A tryptophan on a loop between helices marks this site on a DUF1642 domain-containing protein from Salicibibacter. Around it lie more aromatic side chains, an arginine and several acidic residues. The binder is an antibody Fv, with residues numbered sequentially along each chain rather than by an antibody scheme.

Target sequence: MEIKKPVLTKEQAECLDYWGRWDRIKDEMVLQHLSKKWGSKEDKCLNDLSNKDFITAVYYGYEVEKTPEEAAKQYYDCLSNGQRFSVTKTLNILGIEVGGINKDVGE

Starting Fv: VH: QVQLVQSGAEVRKPGASVKVSCKASGDTFSNYEISWVRQAPGQGLEWMGSIELMFGETAYAQKFQGRVTITADESTSTAYMELSSLRSEDTAIYYCARLASPFFKSSSWGKGTLVTVSS VL: DIQMTQSPSTLSASIGDRVTITCRASEGISSYLAWYQQKPGKAPKLLIYKASNLASGAPSRFSGSGSGTDFTLTISSLQPDDFATYYCQQDKRFPYTFGGGTKLEIK

Here is the predicted structure of the unmutated complex.
């Protein structure tokens, strides 16, 4: 049975990325979410997650919300060279710049 | 805002131990990470280890593993760093700090504790 | 361990100059990079977090850029108060590591 990963905000993902660097606290994090909730200005965003979504994110992983530009780049990266050329040309015609497609990514 | 107040300067002989305290005030202590960073005279900054204060987990630099113990007392909002088997090259200023990250978005540093190790 | 290589180790500059200091990580650290300023006899002070975010209380002439492995701290117009040593620090994963520092001196 495949577990559906929740989609987190970027702020929520940064929270879980921080706590994930510590090895042995996953169970403690779940206990905190279930009983005490998160009280700091850094952690409060986690309170918007349901218990199911929080537990799933901690043990099974999560996806992070994407901007339209990030979603376009992800799609572009899966394309053939011919398809990539068409996307780039379309963006240029529309005057839309997307980093990693038709706009140089900073060095 | 957290303020970090460190204990005073220490002098030790080689082979001894030293324990430096770092008292935090301001925000809730249990939601903080306290790091210990040292700086030998004329040298750069060197991370020794950290403790996260919500669940009590620690991480240490491998160089200090086995010689450093970082603890906290939530009831007094105080973190401690104990360094054992001191050598002359351990002479340094020892800072406690909450280091910045995408998560914390700010930083606070104690004023430092000079530890001098001399024969 | 992630090594942080700062350059230059010493930089001489005049008031009003545009100054850049670079930091290179031995592996990708996304934007998990902070810049600290330290004056003799004082604790370090945060200037930049998350590679490019100006810390509260830091002068607006400071800016940070980069992601991945290559990062830059820029001072747009050097002031007398800016003569100090600058350190980058990665907070991607343990062990946290600092660059070797860049001492900025008056020419």
């Amino acid at each position: 049975m495949e577990i559906k990963k929740p989609v987190l905000t970027k702020e929520q993902a940064e929270c879980l990325d921080y706590w994930g660097r510590w090895d042995r606290i996953k169970d403690e994090m779940v206990l905190q979410h279930l009983s005490k909730k998160w009280g700091s200005k850094e952690d409060k965003c986690l309170n918007d997650l349901s218990n199911k979504d929080f537990i799933t994110a901690v043990y099974y992983g999560y996806e992070v919300e994407k901007t339209p530009e990030e979603a376009a780049k992800q799609y572009y990266d899966c394309l053939s060279n011919g398809q990539r050329f068409s996307v780039t040309k379309t963006l240029n015609i529309l005057g839309i710049e997307v980093g990693g497609i038709n706009k140089d990514v900073g060095e | 805002q957290v303020q970090l107040v460190q204990s005073g300067a220490e002098v030790r002989k080689p082979g001894a131990s030293v324990k430096v305290s770092c008292k935090a005030s301001g925000d809730t202590f249990s939601n903080y990470e306290i790091s210990w960073v040292r700086q030998a005279p004329g040298q750069g900054l060197e991370w020794m280890g950290s403790i996260e204060l919500m669940f009590g987990e620690t991480a240490y630099a491998q160089k200090f593993q086995g010689r450093v113990t970082i603890t906290a007392d939530e009831s007094t909002s105080t973190a401690y760093m104990e360094l054992s088997s001191l050598r002359s090259e351990d002479t340094a200023i020892y800072y406690c700090a909450r280091l910045a990250s995408p998560f914390f978005k700010s930083s606070s540093w104690g004023k430092g504790t000079l530890v001098t190790v001399s024969s | 361990d992630i090594q942080m290589t700062q350059s230059p180790s010493t930089l001489s500059a005049s008031i009003g100059d545009r100054v850049t200091i670079t930091c290179r990580a031995s592996e990708g650290i996304s934007s998990y990079l902070a810049w600290y300023q330290q004056k003799p006899g004082k604790a370090p002070k945060l200037l930049i977090y998350k590679a490019s975010n100006l810390a509260s209380g830091a002068p607006s002439r400071f800016s940070g850029s980069g992601s991945g492995t290559d990062f830059t701290l820029t001072i747009s117009s050097l002031q007398p108060d800016d003569f100090a040593t600058y350190y980058c620090q990665q907070d991607k994963r343990f062990p946290y590591t600092f660059g070797g520092g860049t001492k900025l001196e008056i020419k």

Every structure and outcome here is a computed prediction, and none comes from an experiment.

The loop tryptophan is target W22, which both antibody chains touch at the start. CDR-H2 also lies against target W19, I25, M29 and W38, CDR-H3 covers target Y18, and the light chain meets target E14, D17 and R21. Each variant is made from the best design so far and compared with it, and its edits carry forward only if it improves on that design.

The first variant combines heavy-chain F55Y and light-chain F94L. Heavy-chain F55, in CDR-H2, nestles among target W19, I25, E28, M29, Q32 and W38, while light-chain F94, in CDR-L3, rests on target R21 and W22. The predicted effect is negative. The variant cannot be placed reliably on the target, so there are no new contacts to show which edit is responsible.

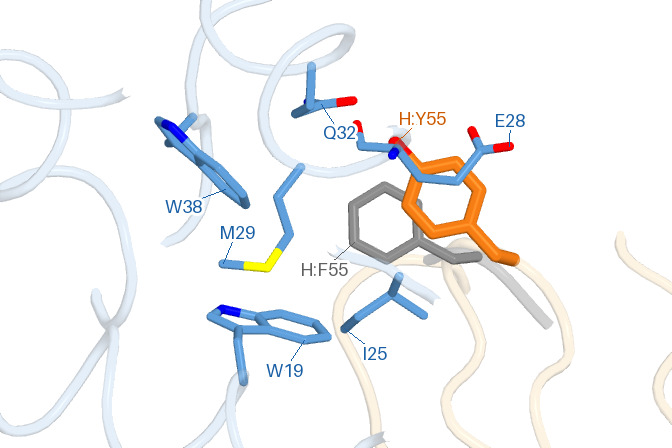
Heavy-chain F55Y, laid onto the earlier design's pose near target W19, I25, M29 and W38, with the old side chain gray, the new one orange and target residues blue. The close-ups each come from a single predicted structure, whose polar contacts are dashed; a bond that most other predictions lack is treated as absent in the text.

Light-chain F94I, on its own, replaces the ring lying against target R21 and W22 with a branched aliphatic group. The modelled interaction is essentially unchanged. Isoleucine keeps the W22 contact and gives up R21, suggesting that an aromatic ring is optional here.

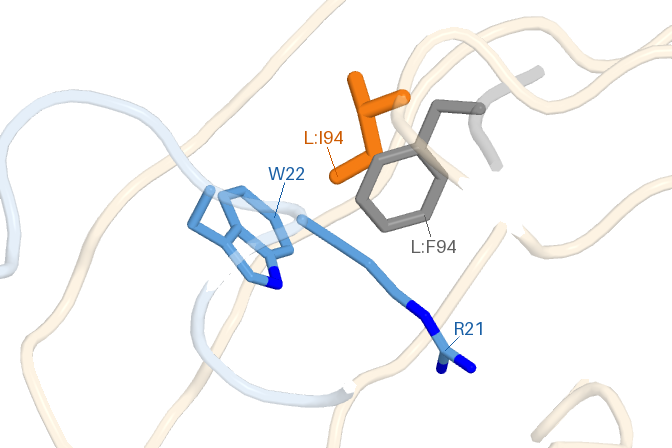
Light-chain F94I beside target R21 and W22.

In CDR-H2, heavy-chain E52Y is paired with T58S. E52 lies against target W19 and W22, whereas T58 only grazes W22. The modelled interaction gets weaker, and no dependable binding arrangement emerges. Tyrosine may be too bulky beside the tryptophans, but the edits cannot be separated.

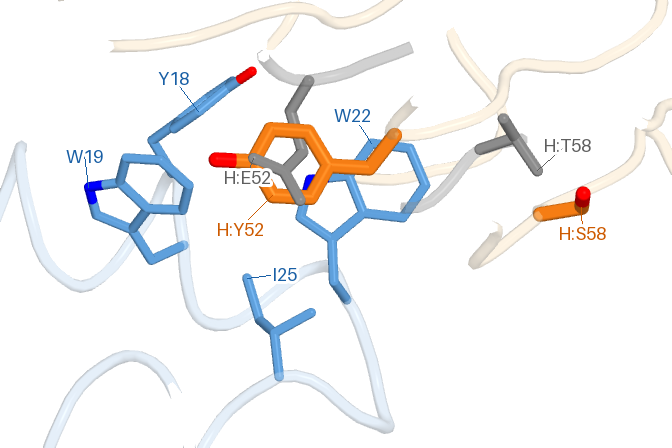
Heavy-chain E52Y and T58S with target Y18, W19, W22 and I25.

Light-chain Y32K and F94L come next. Y32, in CDR-L1, hydrogen-bonds to target D17, and F94 contacts target R21 and W22. The predicted effect is positive, and both edits enter the best design so far. Leucine preserves the phenylalanine's contacts, while lysine forms a salt bridge with D17, although it also sits near the positive R21. Pairing opposite charges is a plausible source of the gain, but the lysine is not tested alone.

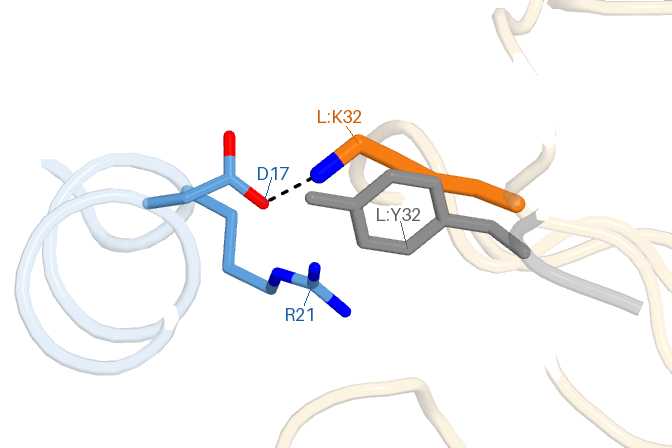
Light-chain Y32K with target D17 and R21.

Another variant brings together heavy-chain F104V and light-chain L94K and Y96G. F104, in CDR-H3, covers target Y18 and E42; L94 touches target R21 and W22; and Y96, in CDR-L3, lies along R21 and hydrogen-bonds to it. The modelled interaction gets much weaker, with no trustworthy placement of the Fv. Removing two aromatic rings and putting a positive charge beside an arginine could each contribute.

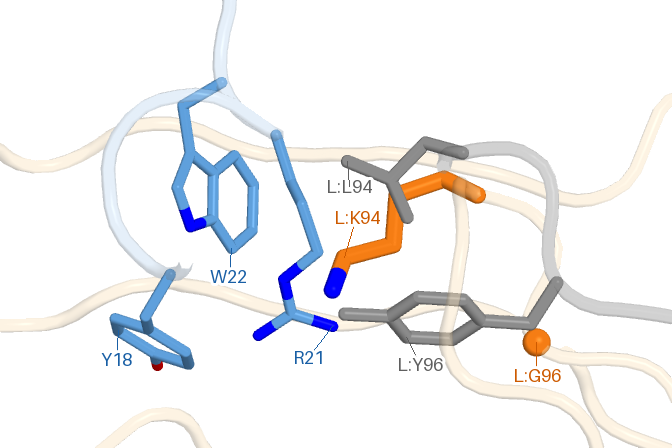
Light-chain L94K and Y96G near target Y18, R21 and W22.

Heavy-chain F55L puts a smaller hydrophobic side chain into the pocket of target W19, I25, E28, M29, Q32 and W38. Here the predicted effect is negative. Leucine reaches only I25. Neighbouring heavy-chain M54 picks up target I25 and E28 but loses Q32, and heavy-chain E52 leaves target W19. Hydrophobicity alone seems insufficient, probably because leucine cannot fill the space as the broad, flat ring does.

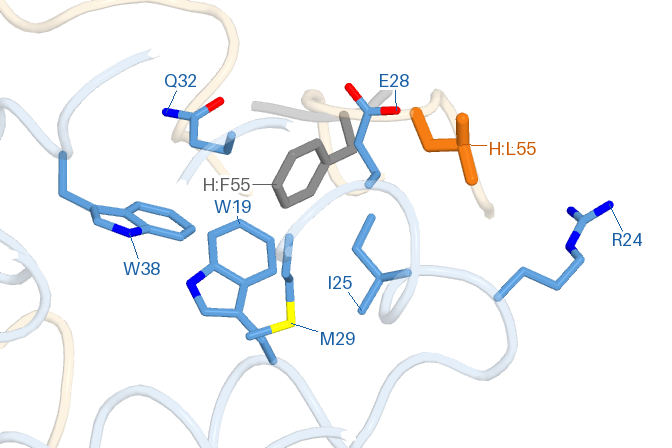
Heavy-chain F55L among target W19, I25, E28, M29, Q32 and W38.

Heavy-chain N31S and F55G are combined with light-chain D91G. N31, in CDR-H1, touches target S40; F55 occupies its pocket; and D91, in CDR-L3, makes a backbone hydrogen bond to target R21. The result is a weaker modelled interaction. The backbone bond survives with glycine, and heavy-chain Y32 takes over at S40, but G55 merely brushes target I25 and E28. The emptied pocket is a likely cost, though the other edits may share it.

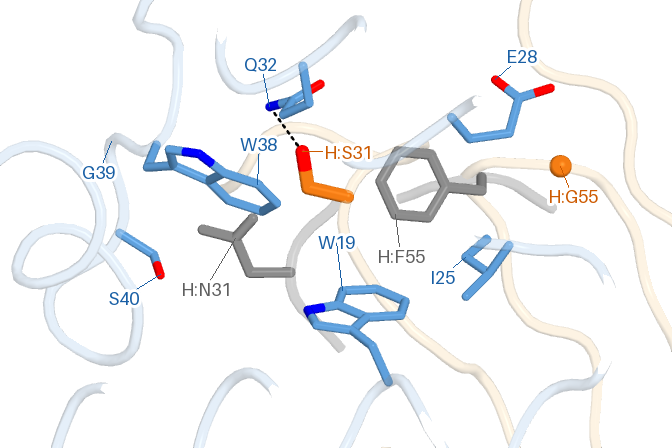
Heavy-chain F55G and N31S with target W19, I25, E28, Q32, W38 and S40.

Heavy-chain F55Y now appears alone, adding just a hydroxyl to the ring that sits between target W19, I25, E28, M29, Q32 and W38. Its predicted effect is negative. Tyrosine keeps I25 and E28 and hydrogen-bonds to the E28 backbone, but loses the rest of the pocket. The hydroxyl probably shifts the ring, and the new bond does not appear to repay the lost packing.

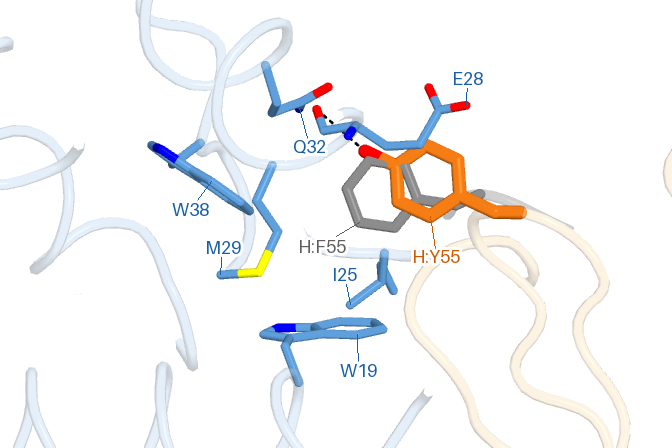
Heavy-chain F55Y with target W19, I25, E28, M29, Q32 and W38.

The next variant carries heavy-chain S50T and P102L with light-chain Y96F. S50, in CDR-H2, and P102, in CDR-H3, make only glancing contact with target W22 and E14 respectively, while Y96 both touches and hydrogen-bonds to target R21. The modelled interaction weakens. T50 now meets W22, L102 meets target D17, and heavy-chain E33 trades its W22 contact for a salt bridge with R21. However, F96 has no hydroxyl to offer R21, and light-chain D91 loses its backbone bond too. Disturbing the hydrogen bonds around the arginine may outweigh the added contacts.

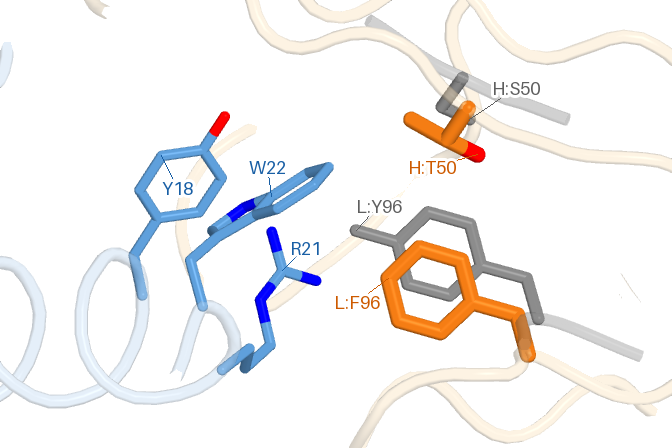
Light-chain Y96F and heavy-chain S50T near target Y18, R21 and W22.

Heavy-chain F103H changes a CDR-H3 ring that rests on target C15, Y18, E42 and D43. The modelled interaction gets stronger, so this becomes the best design so far. Histidine retains the packing against C15, Y18 and E42 and hydrogen-bonds to D43. As the only edit, it earns the credit, probably because a polar ring suits a spot that is partly aromatic and partly acidic.

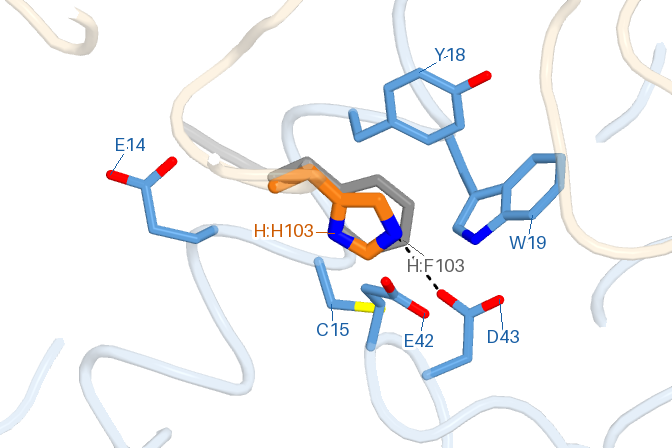
Heavy-chain F103H with target C15, Y18, E42 and D43.

With that histidine in place, heavy-chain F55Y is tried again, at a point where F55 touches target W19, I25, E28, M29 and Q32. The predicted effect is negative. This time tyrosine keeps most of the packing and loses only Q32, while heavy-chain K105 replaces light-chain K32 in a salt bridge with target E14. These small shifts do not fully explain the result, though burying a hydroxyl may carry its own cost.

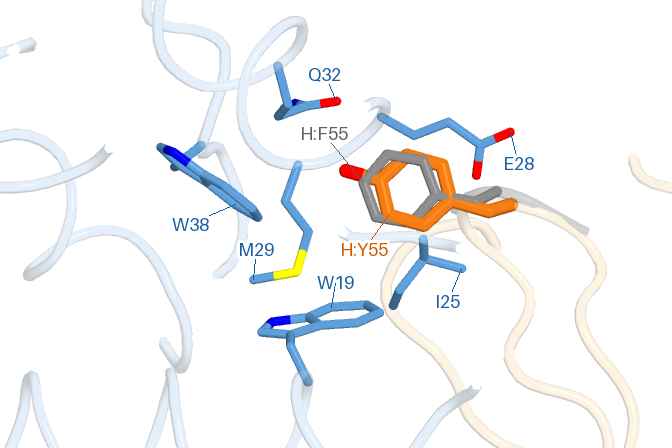
Heavy-chain F55Y in the H103 background, surrounded by target W19, I25, E28, M29, Q32 and W38.

Heavy-chain M54L and E57A, both in CDR-H2, are joined by light-chain L94F, which restores the starting residue. M54 contacts target W19, Q32 and W38; E57 touches target I25 and forms a salt bridge with target R24; and L94 lies on target R21 and W22. The predicted effect is positive, and all three edits pass into the best design so far. L54 and F94 keep their predecessors' partners, while A57 settles against W22. The R24 salt bridge goes, as does one between light-chain K32 and target E14. Closer nonpolar packing around the tryptophans might compensate, but no single edit can be credited.

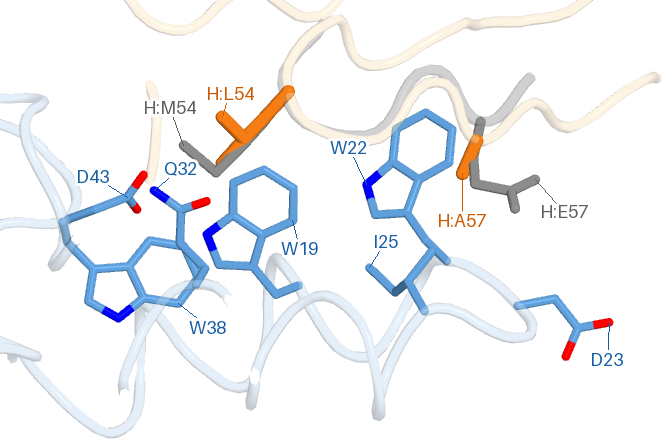
Heavy-chain M54L and E57A with target W19, W22, I25, Q32 and W38.

Heavy-chain L54M and T58D follow. L54 sits against target W19, Q32 and W38, and T58 is at the fringe of target W22. The predicted effect is neutral. Methionine makes the same contacts and aspartate stays peripheral, suggesting that either hydrophobic side chain serves at position 54.

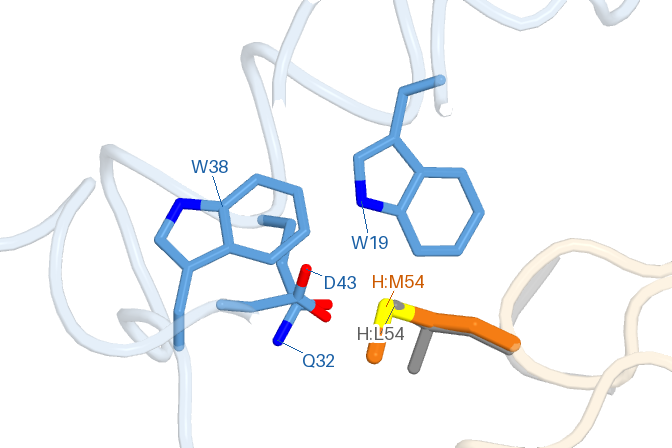
Heavy-chain L54M beside target W19, Q32 and W38.

Light-chain K92R exchanges one positive side chain for another at a CDR-L3 position that scarcely reaches target R21. The modelled interaction holds about level. The new arginine finds no lasting target partner, and although light-chain Y96 gains contact with R21, position 92 seems to matter little.

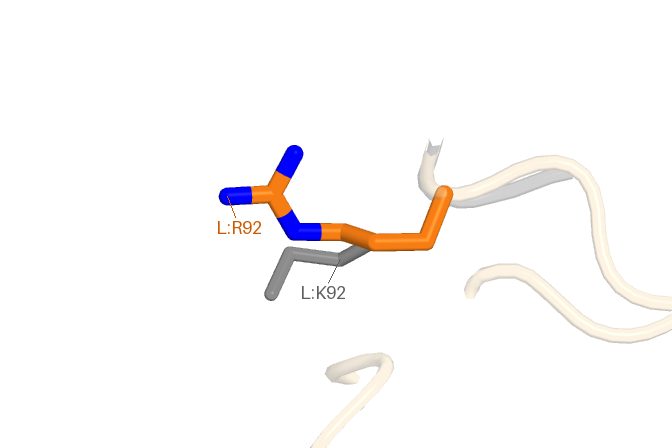
Light-chain K92R, with no target residue near enough to be drawn.

Heavy-chain E33L and H103M are tested with light-chain F94W. E33, in CDR-H1, hydrogen-bonds to target Y18 and packs against Y18 and W22; H103 hydrogen-bonds to target D43 amid C15, Y18 and E42; and F94 touches target R21 and W22. The predicted effect is strongly negative. L33 retains only W22, and M103 keeps the packing without the hydrogen bond. Light-chain W94 keeps its contacts and adds a bond to the R21 backbone. Losing the polar links to Y18 and D43 is a likely explanation, though the larger tryptophan could also play a part.

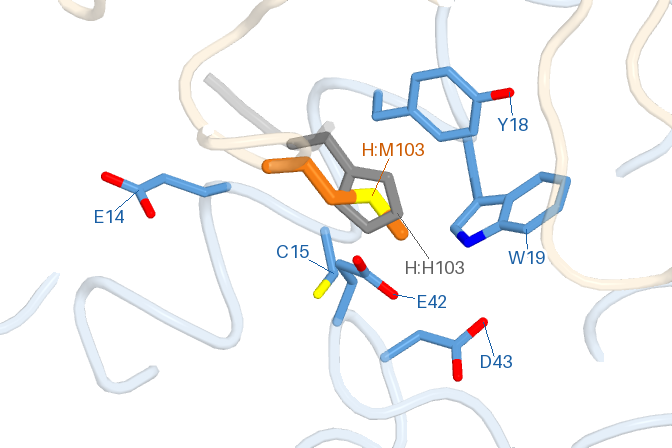
Heavy-chain H103M with target C15, Y18, E42 and D43.

A further variant has heavy-chain E33D and F55H plus light-chain Y96T. E33 hydrogen-bonds to target Y18 and touches W22, F55 fills the pocket beside target W19, and Y96 hydrogen-bonds to target R21. The modelled interaction becomes far weaker. D33 preserves the glutamate's contacts. H55 gains a hydrogen bond to target Q32 but loses M29 and W38, and T96 makes no steady contact with the target. A polar ring in a largely hydrophobic pocket and a lost partner for R21 probably both hurt.

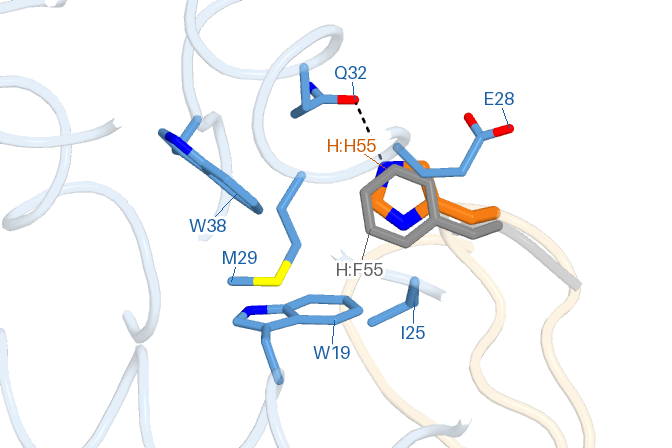
Heavy-chain F55H among target W19, I25, E28, M29, Q32 and W38.

Heavy-chain A59D is paired with light-chain D91A. A59, in CDR-H2, just skims target W22, while D91 now holds target R21 through both a backbone hydrogen bond and a salt bridge. There is little change in the modelled interaction. D59 remains marginal, A91 keeps the backbone bond, and light-chain K92 adds another to R21. The salt bridge appears dispensable when the backbone can hold the arginine.

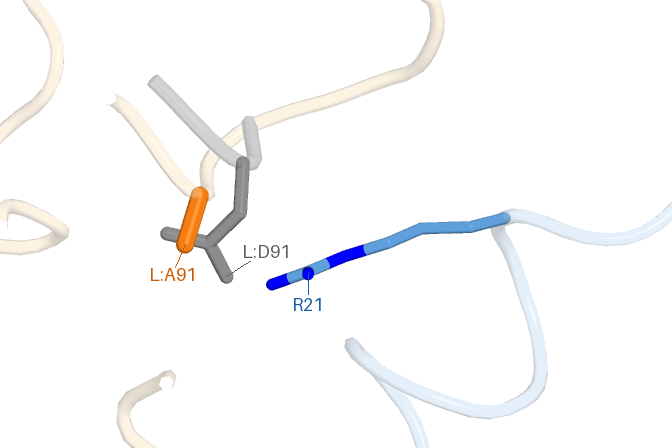
Light-chain D91A next to target R21.

Heavy-chain F55D, A59E and S101R all introduce charges. F55 packs among target W19, I25, E28, M29, Q32 and W38, whereas A59 and the CDR-H3 residue S101 lightly touch target W22 and R21 respectively. The predicted effect is sharply negative, and the Fv has no reliable position on the target. Aspartate would put a charge in the hydrophobic pocket near E28, and the new arginine could repel R21, but neither explanation is isolated.

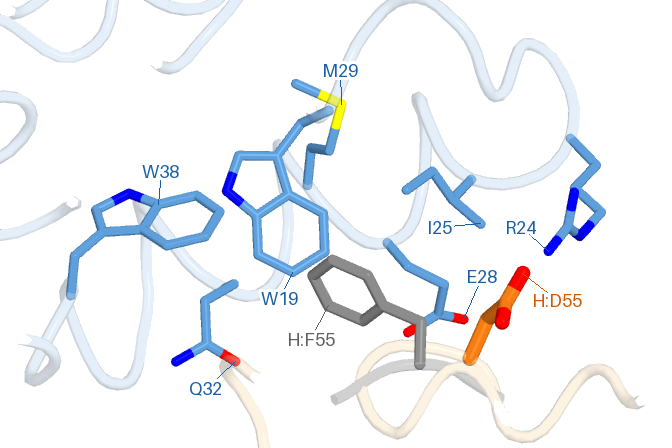
Heavy-chain F55D with target W19, R24, I25, E28, M29, Q32 and W38.

The best design overall differs from the start by heavy-chain M54L, E57A and F103H and light-chain Y32K, with light-chain position 94 back at phenylalanine. Its modelled interaction is much stronger than that of the starting Fv, although confidence in the predicted interface is only moderate.

Final Fv: VH: QVQLVQSGAEVRKPGASVKVSCKASGDTFSNYEISWVRQAPGQGLEWMGSIELLFGATAYAQKFQGRVTITADESTSTAYMELSSLRSEDTAIYYCARLASPHFKSSSWGKGTLVTVSS VL: DIQMTQSPSTLSASIGDRVTITCRASEGISSKLAWYQQKPGKAPKLLIYKASNLASGAPSRFSGSGSGTDFTLTISSLQPDDFATYYCQQDKRFPYTFGGGTKLEIK

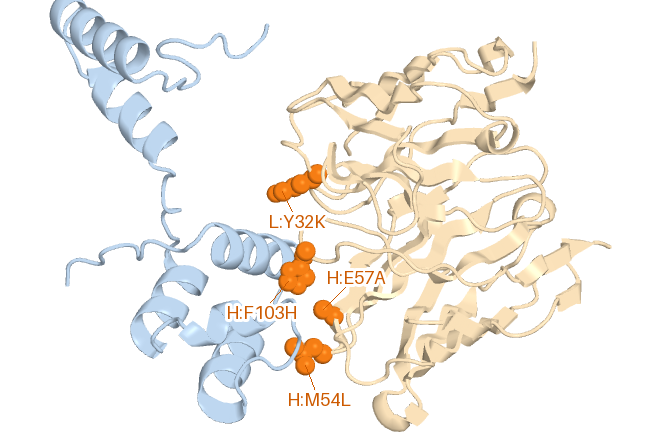
The whole final complex, with the target pale blue, the binder pale orange and the side chains that differ from the start shown as orange spheres.

For this target, the predictions favor phenylalanine at heavy-chain 55, filling the pocket formed by target W19, I25, M29 and W38, with leucine or methionine beside it at heavy-chain 54. Around target W22 they favor heavy-chain E52, accept alanine at heavy-chain 57, and allow phenylalanine, leucine or isoleucine at light-chain 94. Target Y18 is best served by a hydrogen-bonding acid at heavy-chain 33 and the ring of heavy-chain F104. The acidic edge suits histidine at heavy-chain 103, facing target D43, and lysines at light-chain 32 and 50 and heavy-chain 105, facing target D17 and E14. Target R21 is held by the hydroxyl of light-chain Y96 and the backbone of light-chain 91. Heavy-chain 58 and 59 and light-chain 92 appear to have some freedom.

The predictions argue most clearly against replacing heavy-chain F55, even with tyrosine or leucine. On less direct evidence, from variants with several edits, they also disfavor a bulky ring at heavy-chain 52, removing the hydrogen bonds to target Y18, R21 or D43, and adding positive charge at heavy-chain 101 or light-chain 94, next to target R21.